The surface this nanobody covers combines an acidic stretch of strand and loop with a neighbouring patch of aromatic and aliphatic side chains. It belongs to the TRAM domain of RimO, the ribosomal protein uS12 methylthiotransferase of Hydrogenovibrio crunogenus.

Target sequence: QAKIGKTIQVLVDEVDEEGAIARSKADAPEIDGMVFIPEGHHLNPGDFVEVEVFAADEYDLWATPVG

Starting nanobody: QVQLVESGGGLVQAGDSLRLSCAASGRISIGLRIAWFRQAPGKEREFVAAILWSVGRTYYADSVRGRFTISKDNAKNTVNLRMNSLKSEDTAIYYCAAGSAFYAPNYSDPDEYKYWGQGTQVTVSS

Co-folded model of the target and the binder:
């Protein structure tokens, strides 16, 4: 997948004990799916965070917060 | 934990339709993904369809795309599999399964689903 290894900025939509679900910023419209952030439970809805993509399927991305 | 109970299986003729239901109870996380798998005698468990609960995104095996529709009912906490144009090769035990999308990017791998129902038999006669 071309997106694996890329760093993107996402807006956090929802958080629970397993992680966070986010969307990419509007300036990346070709990324129309969700971004799953495992162990992102420390994040807050409405946060803009920078994440690195480590997995993808035909719809969604999986990522981890950068630093 | 999540508990799953399947229903709706039975004996039908080729070309018929059938609807399976999976009642989910317990804790529903934002990463919950519910899938249907099936297993015919002598074969490995095969992915059929899945739905990501929070956003409603659906996934289908190529063998059922266009014939089967997975959906959810938030009011009843159920996931339904509407099976149209049934064929004899659709004969199998159908299992409902639940897993977390956070730790399981591969929606078609049965090893990525932690909770399973008991199964319901679907038999399609020619």
């Amino acid at each position: 997948q071309a997106k694996i290894g890329k760093t993107i900025q996402v807006l956090v939509d929802e958080v629970d004990e397993e992680g966070a679900i986010a969307r990419s910023k509007a300036d990346a419209p070709e990324i129309d799916g969700m971004v799953f952030i495992p162990e992102g439970h420390h994040l807050n809805p409405g946060d803009f965070v920078e994440v690195e993509v480590f997995a993808a399927d035909e719809y969604d991305l999986w990522a981890t917060p950068v630093g | 934990q999540v508990q799953l109970v399947e229903s709706g299986g039975g004996l039908v003729q080729a070309g018929d339709s059938l609807r399976l239901s999976c009642a989910a109870s317990g804790r529903i996380s934002i990463g919950l993904r519910i899938a249907w798998f099936r297993q015919a005698p002598g074969k490995e468990r095969e992915f059929v369809a899945a739905i990501l609960w929070s956003v409603g995104r659906t996934y289908y095996a190529d063998s059922v795309r266009g014939r089967f529709t997975i959906s959810k009912d938030n009011a009843k906490n159920t996931v339904n599999l509407r099976m149209n144009s049934l064929k004899s090769e659709d004969t199998a035990i159908y299992y409902c399964a639940a897993g977390s999308a956070f730790y399981a990017p591969n929606y078609s791998d049965p090893d990525e689903y932690k909770y399973w129902g008991q199964g319901t038999q679907v038999t399609v006669s020619s």

None of these binders was made or tested; all structures and outcomes are computed. Numbering is sequential along each chain, not by an antibody scheme. Swaps always refer to the binder, and each variant is compared with the running best, initially the starting nanobody.

## Variant 1

Q: Binder Ile30 lies against target residues 14–16 and Ile21, Phe102 spans target residues 18–21 and 36–38, Thr58 grazes target Tyr59, and Tyr107 hydrogen-bonds to target Glu58. What does I30L/T58D/F102Q/Y107G do?

A: It ranks lower. Leu30 keeps its contacts, but Gln102 reaches only target Glu18 and Phe36, and positions 58 and 107 disengage. Losing the broad phenyl ring is a plausible cause, though it is not isolated here.

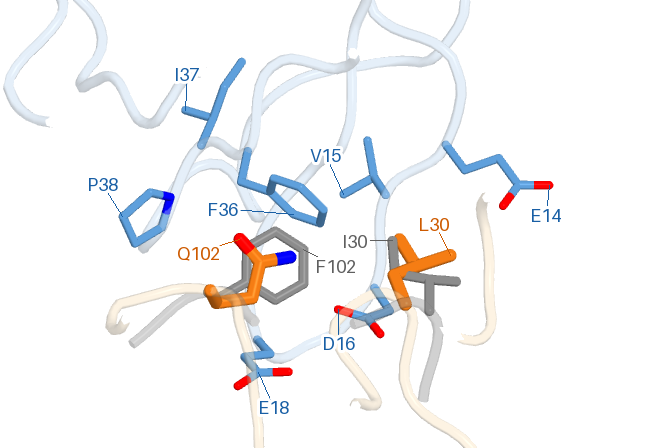
F102Q and I30L, with old side chains in gray, new ones in orange, and target residues including Asp16, Glu18 and Phe36 in blue. In every panel, a dashed line is a polar contact in that particular model; the text counts only contacts that most of the models share.

## Variant 2

Q: Binder Arg27 and Arg57 form salt bridges with target Glu17 and Asp60, while Ile30 and Leu52 touch target Ile21 and Phe36, respectively. How does R27N/I30N/L52H/R57E fare?

A: It is a poorer predicted binder. Its placement is too uncertain to read contacts from, but removing two positive charges and adding a negative one probably suits this acidic surface badly.

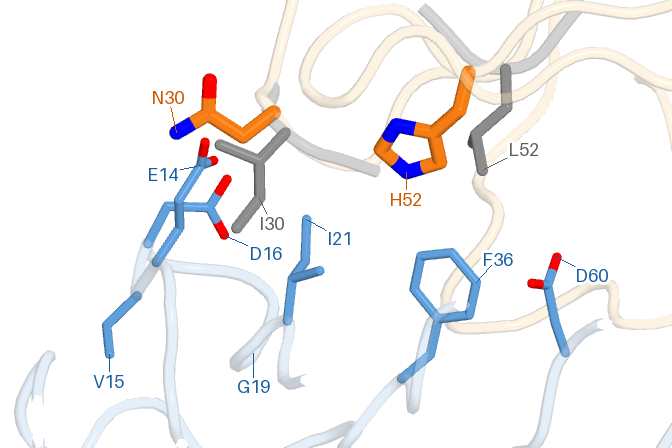
I30N and L52H with target Asp16, Ile21 and Phe36.

## Variant 3

Q: The binder's Phe102, in CDR3, bridges the target segments around Ile21 and Phe36. What happens with F102V alone?

A: The swap is predicted to be deleterious. Valine rests only against target Pro38, with a backbone hydrogen bond to Trp62. It appears too short to cover both segments.

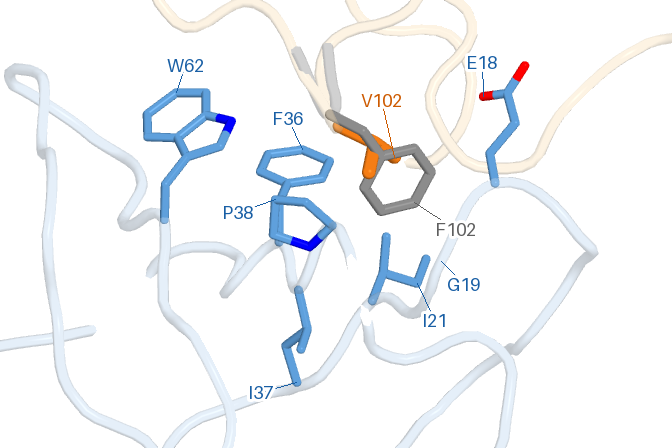
F102V with target Ile21, Phe36, Pro38 and Trp62.

## Variant 4

Q: Binder Ser100 and Tyr107 hydrogen-bond to target Glu18 and Glu58, and Phe102 covers the patch around target Phe36. What about S100D/F102R/Y107F?

A: The set is predicted to be neutral. Arg102 lies along target Glu18, Gly19, Ile21 and Phe36 and forms a salt bridge with Asp16, while positions 100 and 107 lose their hydrogen bonds. Arginine's length and charge may compensate for the missing ring.

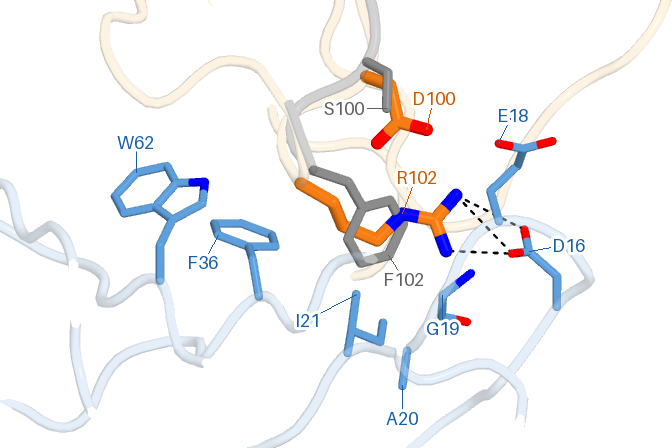
F102R and S100D with target Asp16, Glu18 and Phe36.

## Variant 5

Q: Binder Arg33, in CDR1, only brushes target Trp62. Does R33K matter?

A: It ranks about the same and is not kept. Lys33 makes no lasting contact, which suggests a peripheral position where either positive side chain serves.

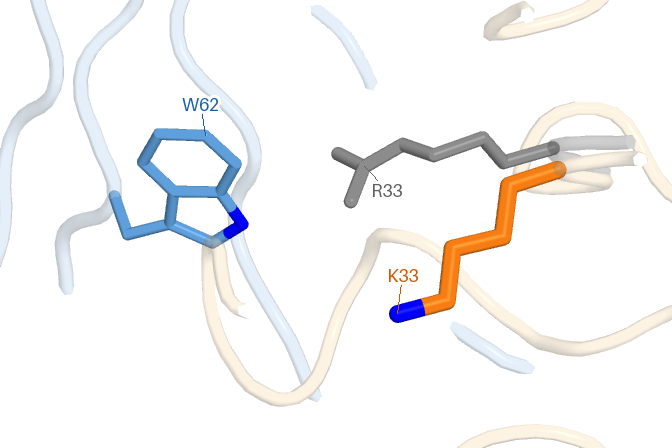
R33K beside target Trp62.

## Variant 6

Q: Binder Arg27 pairs with target Glu17, binder Tyr59 touches the target's own Tyr59, and Ser100 hydrogen-bonds to target Glu18. Where does R27N/Y59H/S100K rank?

A: It ranks lower. Lys100 gains a salt bridge with target Glu18 and His59 still meets the tyrosine, but the Glu17 bridge disappears, as does binder Tyr103's hydrogen bond to the Glu18 backbone. The new charge pair apparently cannot offset the other changes.

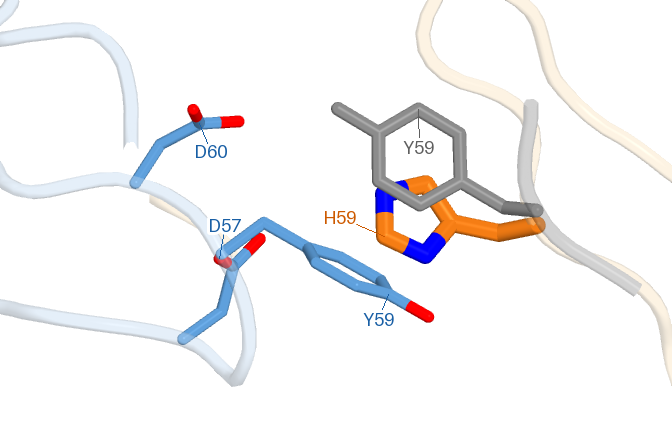
Y59H with target Asp57, Tyr59 and Asp60.

## Variant 7

Q: Binder Leu52 touches target Phe36, Pro105 sits on target Ala55 and Trp62, and Tyr107 engages target Glu58. What follows from L52I/P105F/Y107L?

A: This is a better predicted binder and becomes the running best. Ile52 retains target Phe36, Phe105 adds target Phe54 to proline's contacts, and Leu107 settles on target Tyr59. Wider hydrophobic coverage likely helps, although no single swap can take the credit.

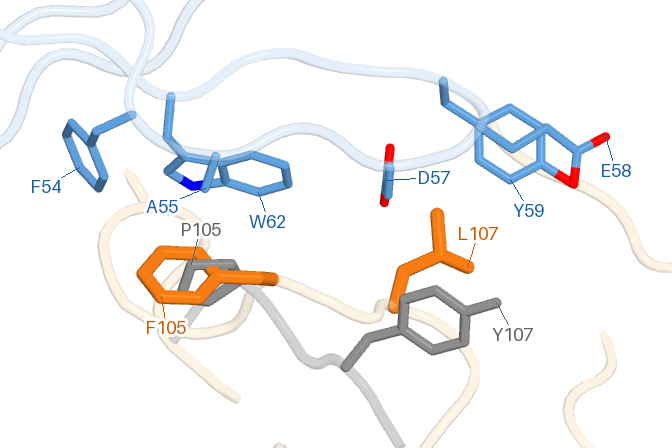
P105F and Y107L with target Phe54, Ala55, Tyr59 and Trp62.

## Variant 8

Q: Binder Gly99, in CDR3, has no stable contact with the target. What does G99V do?

A: It is predicted to be beneficial and is carried forward. Valine makes no stable contact either, so the contacts do not explain the gain. It might restrict the loop's flexibility.

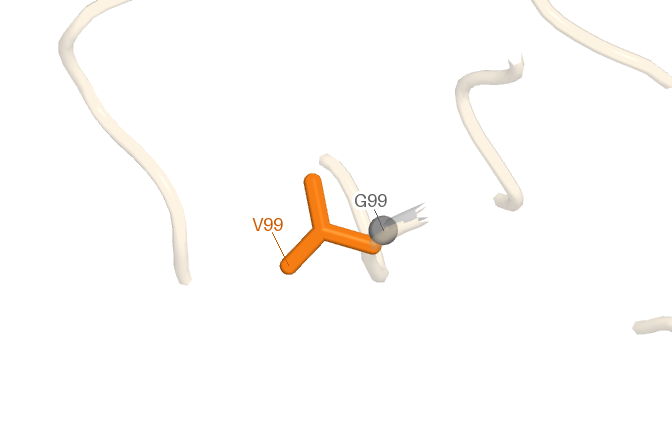
G99V, with no target residue close enough to be drawn.

## Variant 9

Q: Binder Arg27 forms a salt bridge with target Glu17. How does R27T compare?

A: The swap is predicted to be neutral, and Arg27 stays. Threonine gives up the bridge, suggesting that this pair adds little, as is common when water competes for charged groups.

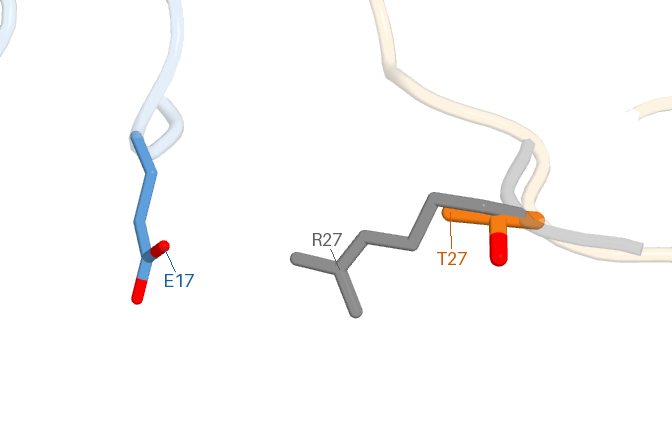
R27T beside target Glu17.

## Variant 10

Q: Binder Ile30 and Ser54 both touch the target strand at Glu14. Binder Tyr59 hydrogen-bonds to target Asp60 and, like Leu107, meets target Tyr59. What comes of I30L/S54K/Y59W/L107P?

A: The result is a poorer predicted binder. Lys54 forms a salt bridge with target Glu14, but Leu30 loses target Ile21, Trp59 merely skims target Asp57, and Pro107 disengages. The scattered losses probably outweigh the added bridge.

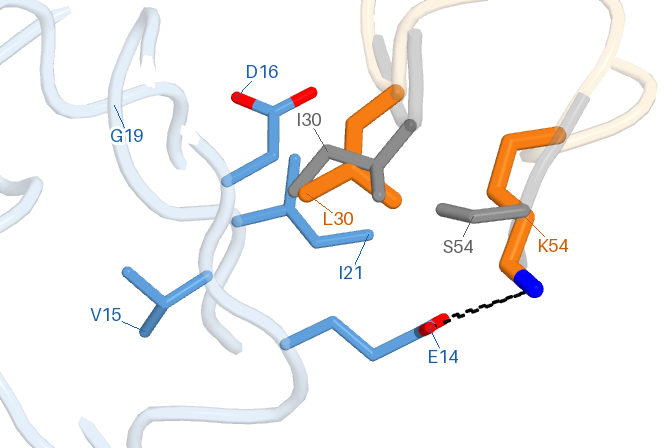
I30L and S54K with target Glu14, Asp16 and Ile21.

## Variant 11

Q: Binder Ile52 contacts target Phe36, Tyr103 rests on target Pro38, and Phe105 covers target Phe54, Ala55 and Trp62. How does I52L/Y103L/F105W fare?

A: It ranks lower. Leu52 adds target Ile21 and Trp105 keeps the same partners, whereas Leu103 loses hold of the target. The missing ring on Pro38 may be responsible, though tryptophan's bulk could also count.

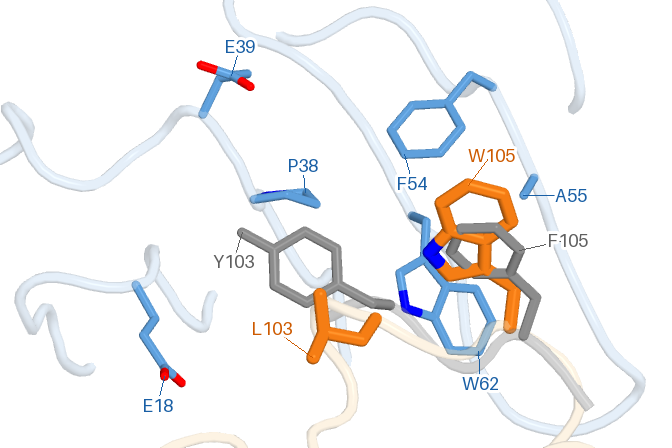
F105W and Y103L with target Pro38, Phe54 and Trp62.

## Variant 12

Q: Binder Ser29 hydrogen-bonds to target Glu18, Ser54 touches target Glu14, Phe105 lies on the patch around target Trp62, and Ser108 has no regular partner. What about S29G/S54G/F105Y/S108A?

A: It ranks higher and becomes the running best. Tyr105 keeps the patch, both glycines scarcely reach the target, and Ala108 stays clear. Binder Val55 now lies against target Glu14 and makes a backbone hydrogen bond to it, perhaps because the neighbouring glycine lets CDR2 settle closer.

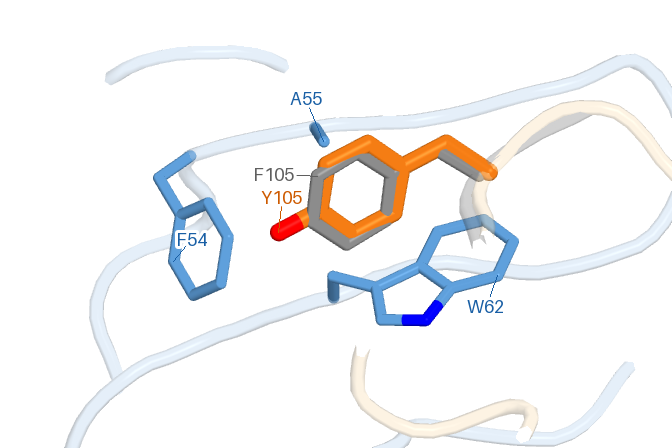
F105Y with target Phe54, Ala55 and Trp62.

## Variant 13

Q: Binder Gly29 just grazes target Asp16. What does G29Y do?

A: It is predicted to be deleterious, even though Tyr29 gains contact with target Glu18. The contacts offer no explanation; CDR1 may simply accommodate a small residue more easily here.

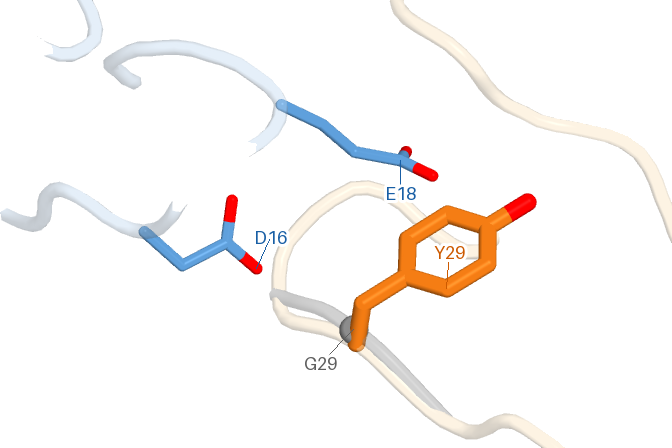
G29Y with target Asp16 and Glu18.

## Variant 14

Q: Binder Ser100 hydrogen-bonds to target Glu18. Ala101 touches target Phe36 and bonds through its backbone to target Trp62, which binder Tyr105 also covers. Where does S100R/A101P/Y105N rank?

A: It ranks far lower, and no reliable binding arrangement emerges. Proline constrains the backbone and lacks an amide hydrogen, so it may disrupt the fit at target Trp62, while asparagine removes an aromatic surface nearby.

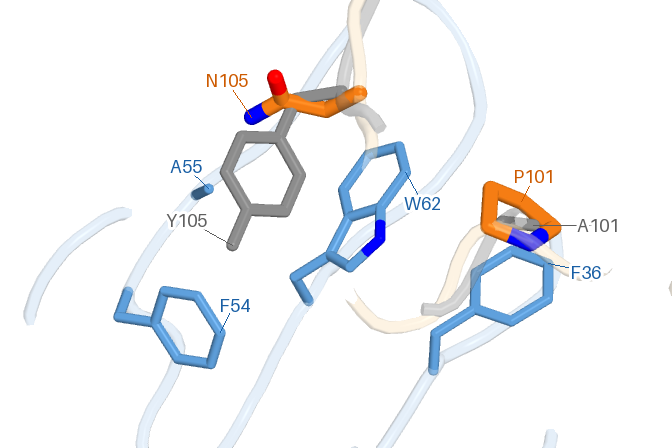
Y105N and A101P with target Phe36, Phe54, Ala55 and Trp62.

## Variant 15

Q: Binder Ile30 lies along target residues 14–16 and Ile21, Gly54 brushes target Glu14, and Tyr105 covers target Phe54, Ala55 and Trp62. How does I30L/G54M/Y105Q compare?

A: It is a far poorer predicted binder. Leu30 holds its contacts, but Met54 finds no partner, Gln105 loses target Phe54, and binder Val55 lets go of target Glu14 and Ile21. A displaced CDR2 and the lost ring may both contribute.

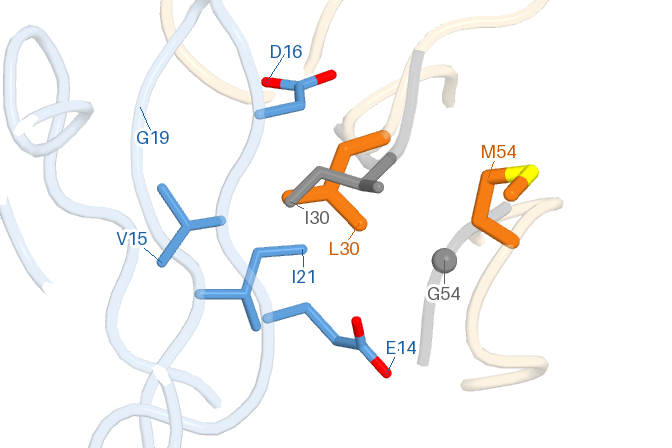
I30L and G54M with target Glu14, Asp16 and Ile21.

## Variant 16

Q: With binder Tyr105 resting on target Phe54, Ala55 and Trp62, what does Y105H do alone?

A: The ranking is essentially unchanged, and Tyr105 stays. Histidine keeps target Ala55 and Trp62 but not Phe54, so a smaller ring over those two residues seems sufficient.

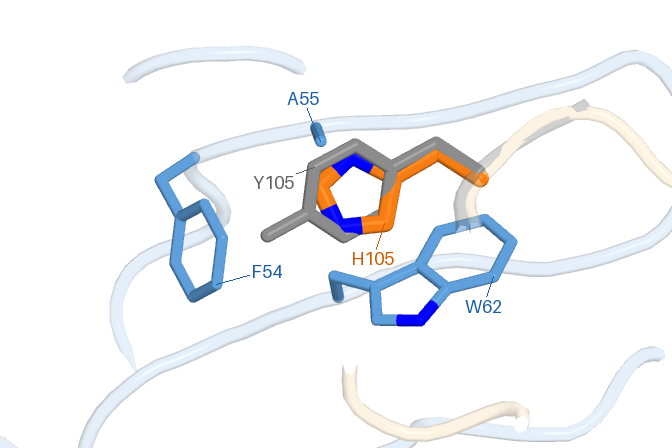
Y105H with target Phe54, Ala55 and Trp62.

## Variant 17

Q: Binder Ile30 fits against target Glu14, Val15, Asp16 and Ile21, with a backbone hydrogen bond to Asp16. What follows from I30F?

A: The variant ranks lower. Phe30 preserves the hydrogen bond but loses target Val15 and Ile21. A flat ring probably fits this spot less well than a compact, branched chain.

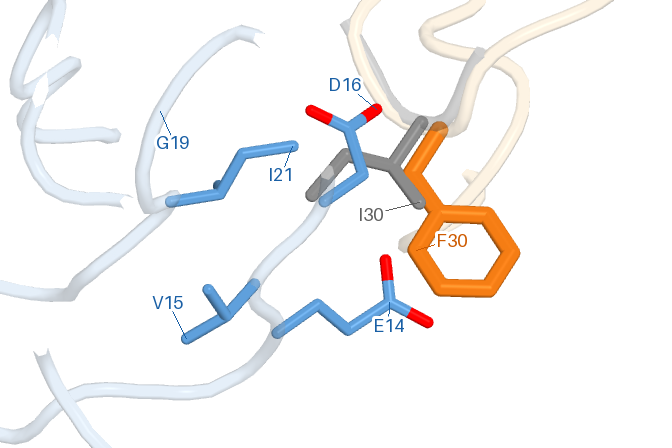
I30F with target Glu14, Val15, Asp16 and Ile21.

## What the target wants

The overall best is variant 12, which carries S29G/L52I/S54G/G99V/P105Y/Y107L/S108A relative to the start. It is a far better predicted binder than the starting nanobody, with a confidently modelled interface.

Final sequence: QVQLVESGGGLVQAGDSLRLSCAASGRIGIGLRIAWFRQAPGKEREFVAAIIWGVGRTYYADSVRGRFTISKDNAKNTVNLRMNSLKSEDTAIYYCAAVSAFYAYNLADPDEYKYWGQGTQVTVSS

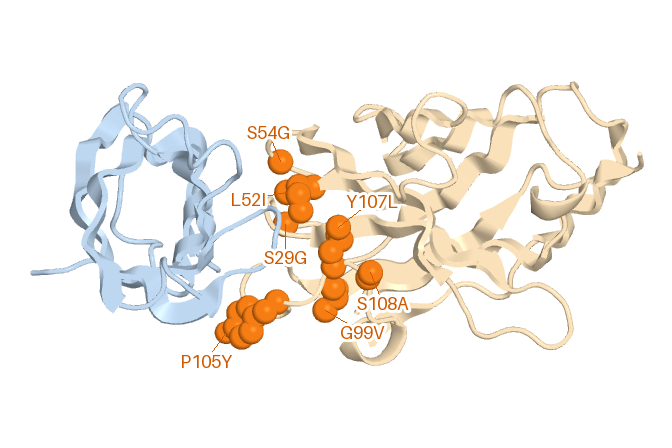
The final complex, with the target in pale blue, the binder in pale orange, and side chains that differ from the start as orange spheres.

The predictions favor hydrophobic coverage of this acidic target, led by CDR3. Binder Phe102 spans the segments around target Ile21 and Phe36, Ala101 bonds through its backbone to target Trp62, and Tyr103 covers target Pro38. At binder position 105 they favor a ring over target Ala55 and Trp62: phenylalanine and tyrosine each appear in improved variants, and histidine matches tyrosine. Valine at 99 is preferred to glycine despite making no steady contact.

In the other binder loops, the favored pattern is Ile30 against target residues 14–16 and Ile21, small residues at 29 and 54, Ile52 on target Phe36, and Val55 against target Glu14. Binder Arg57 and Tyr59 engage target Asp60, with Leu107 of CDR3 on the adjacent target Tyr59. Many of these preferences rest on contacts or grouped swaps and remain tentative.

The single swaps argue against shrinking binder Phe102 to valine or placing large rings at 29 or 30. Grouped swaps also caution against proline at 101 and amide side chains at 105. No variant that adds a salt bridge ranks higher, so the predictions favor preserving close packing over trading it for charge pairs.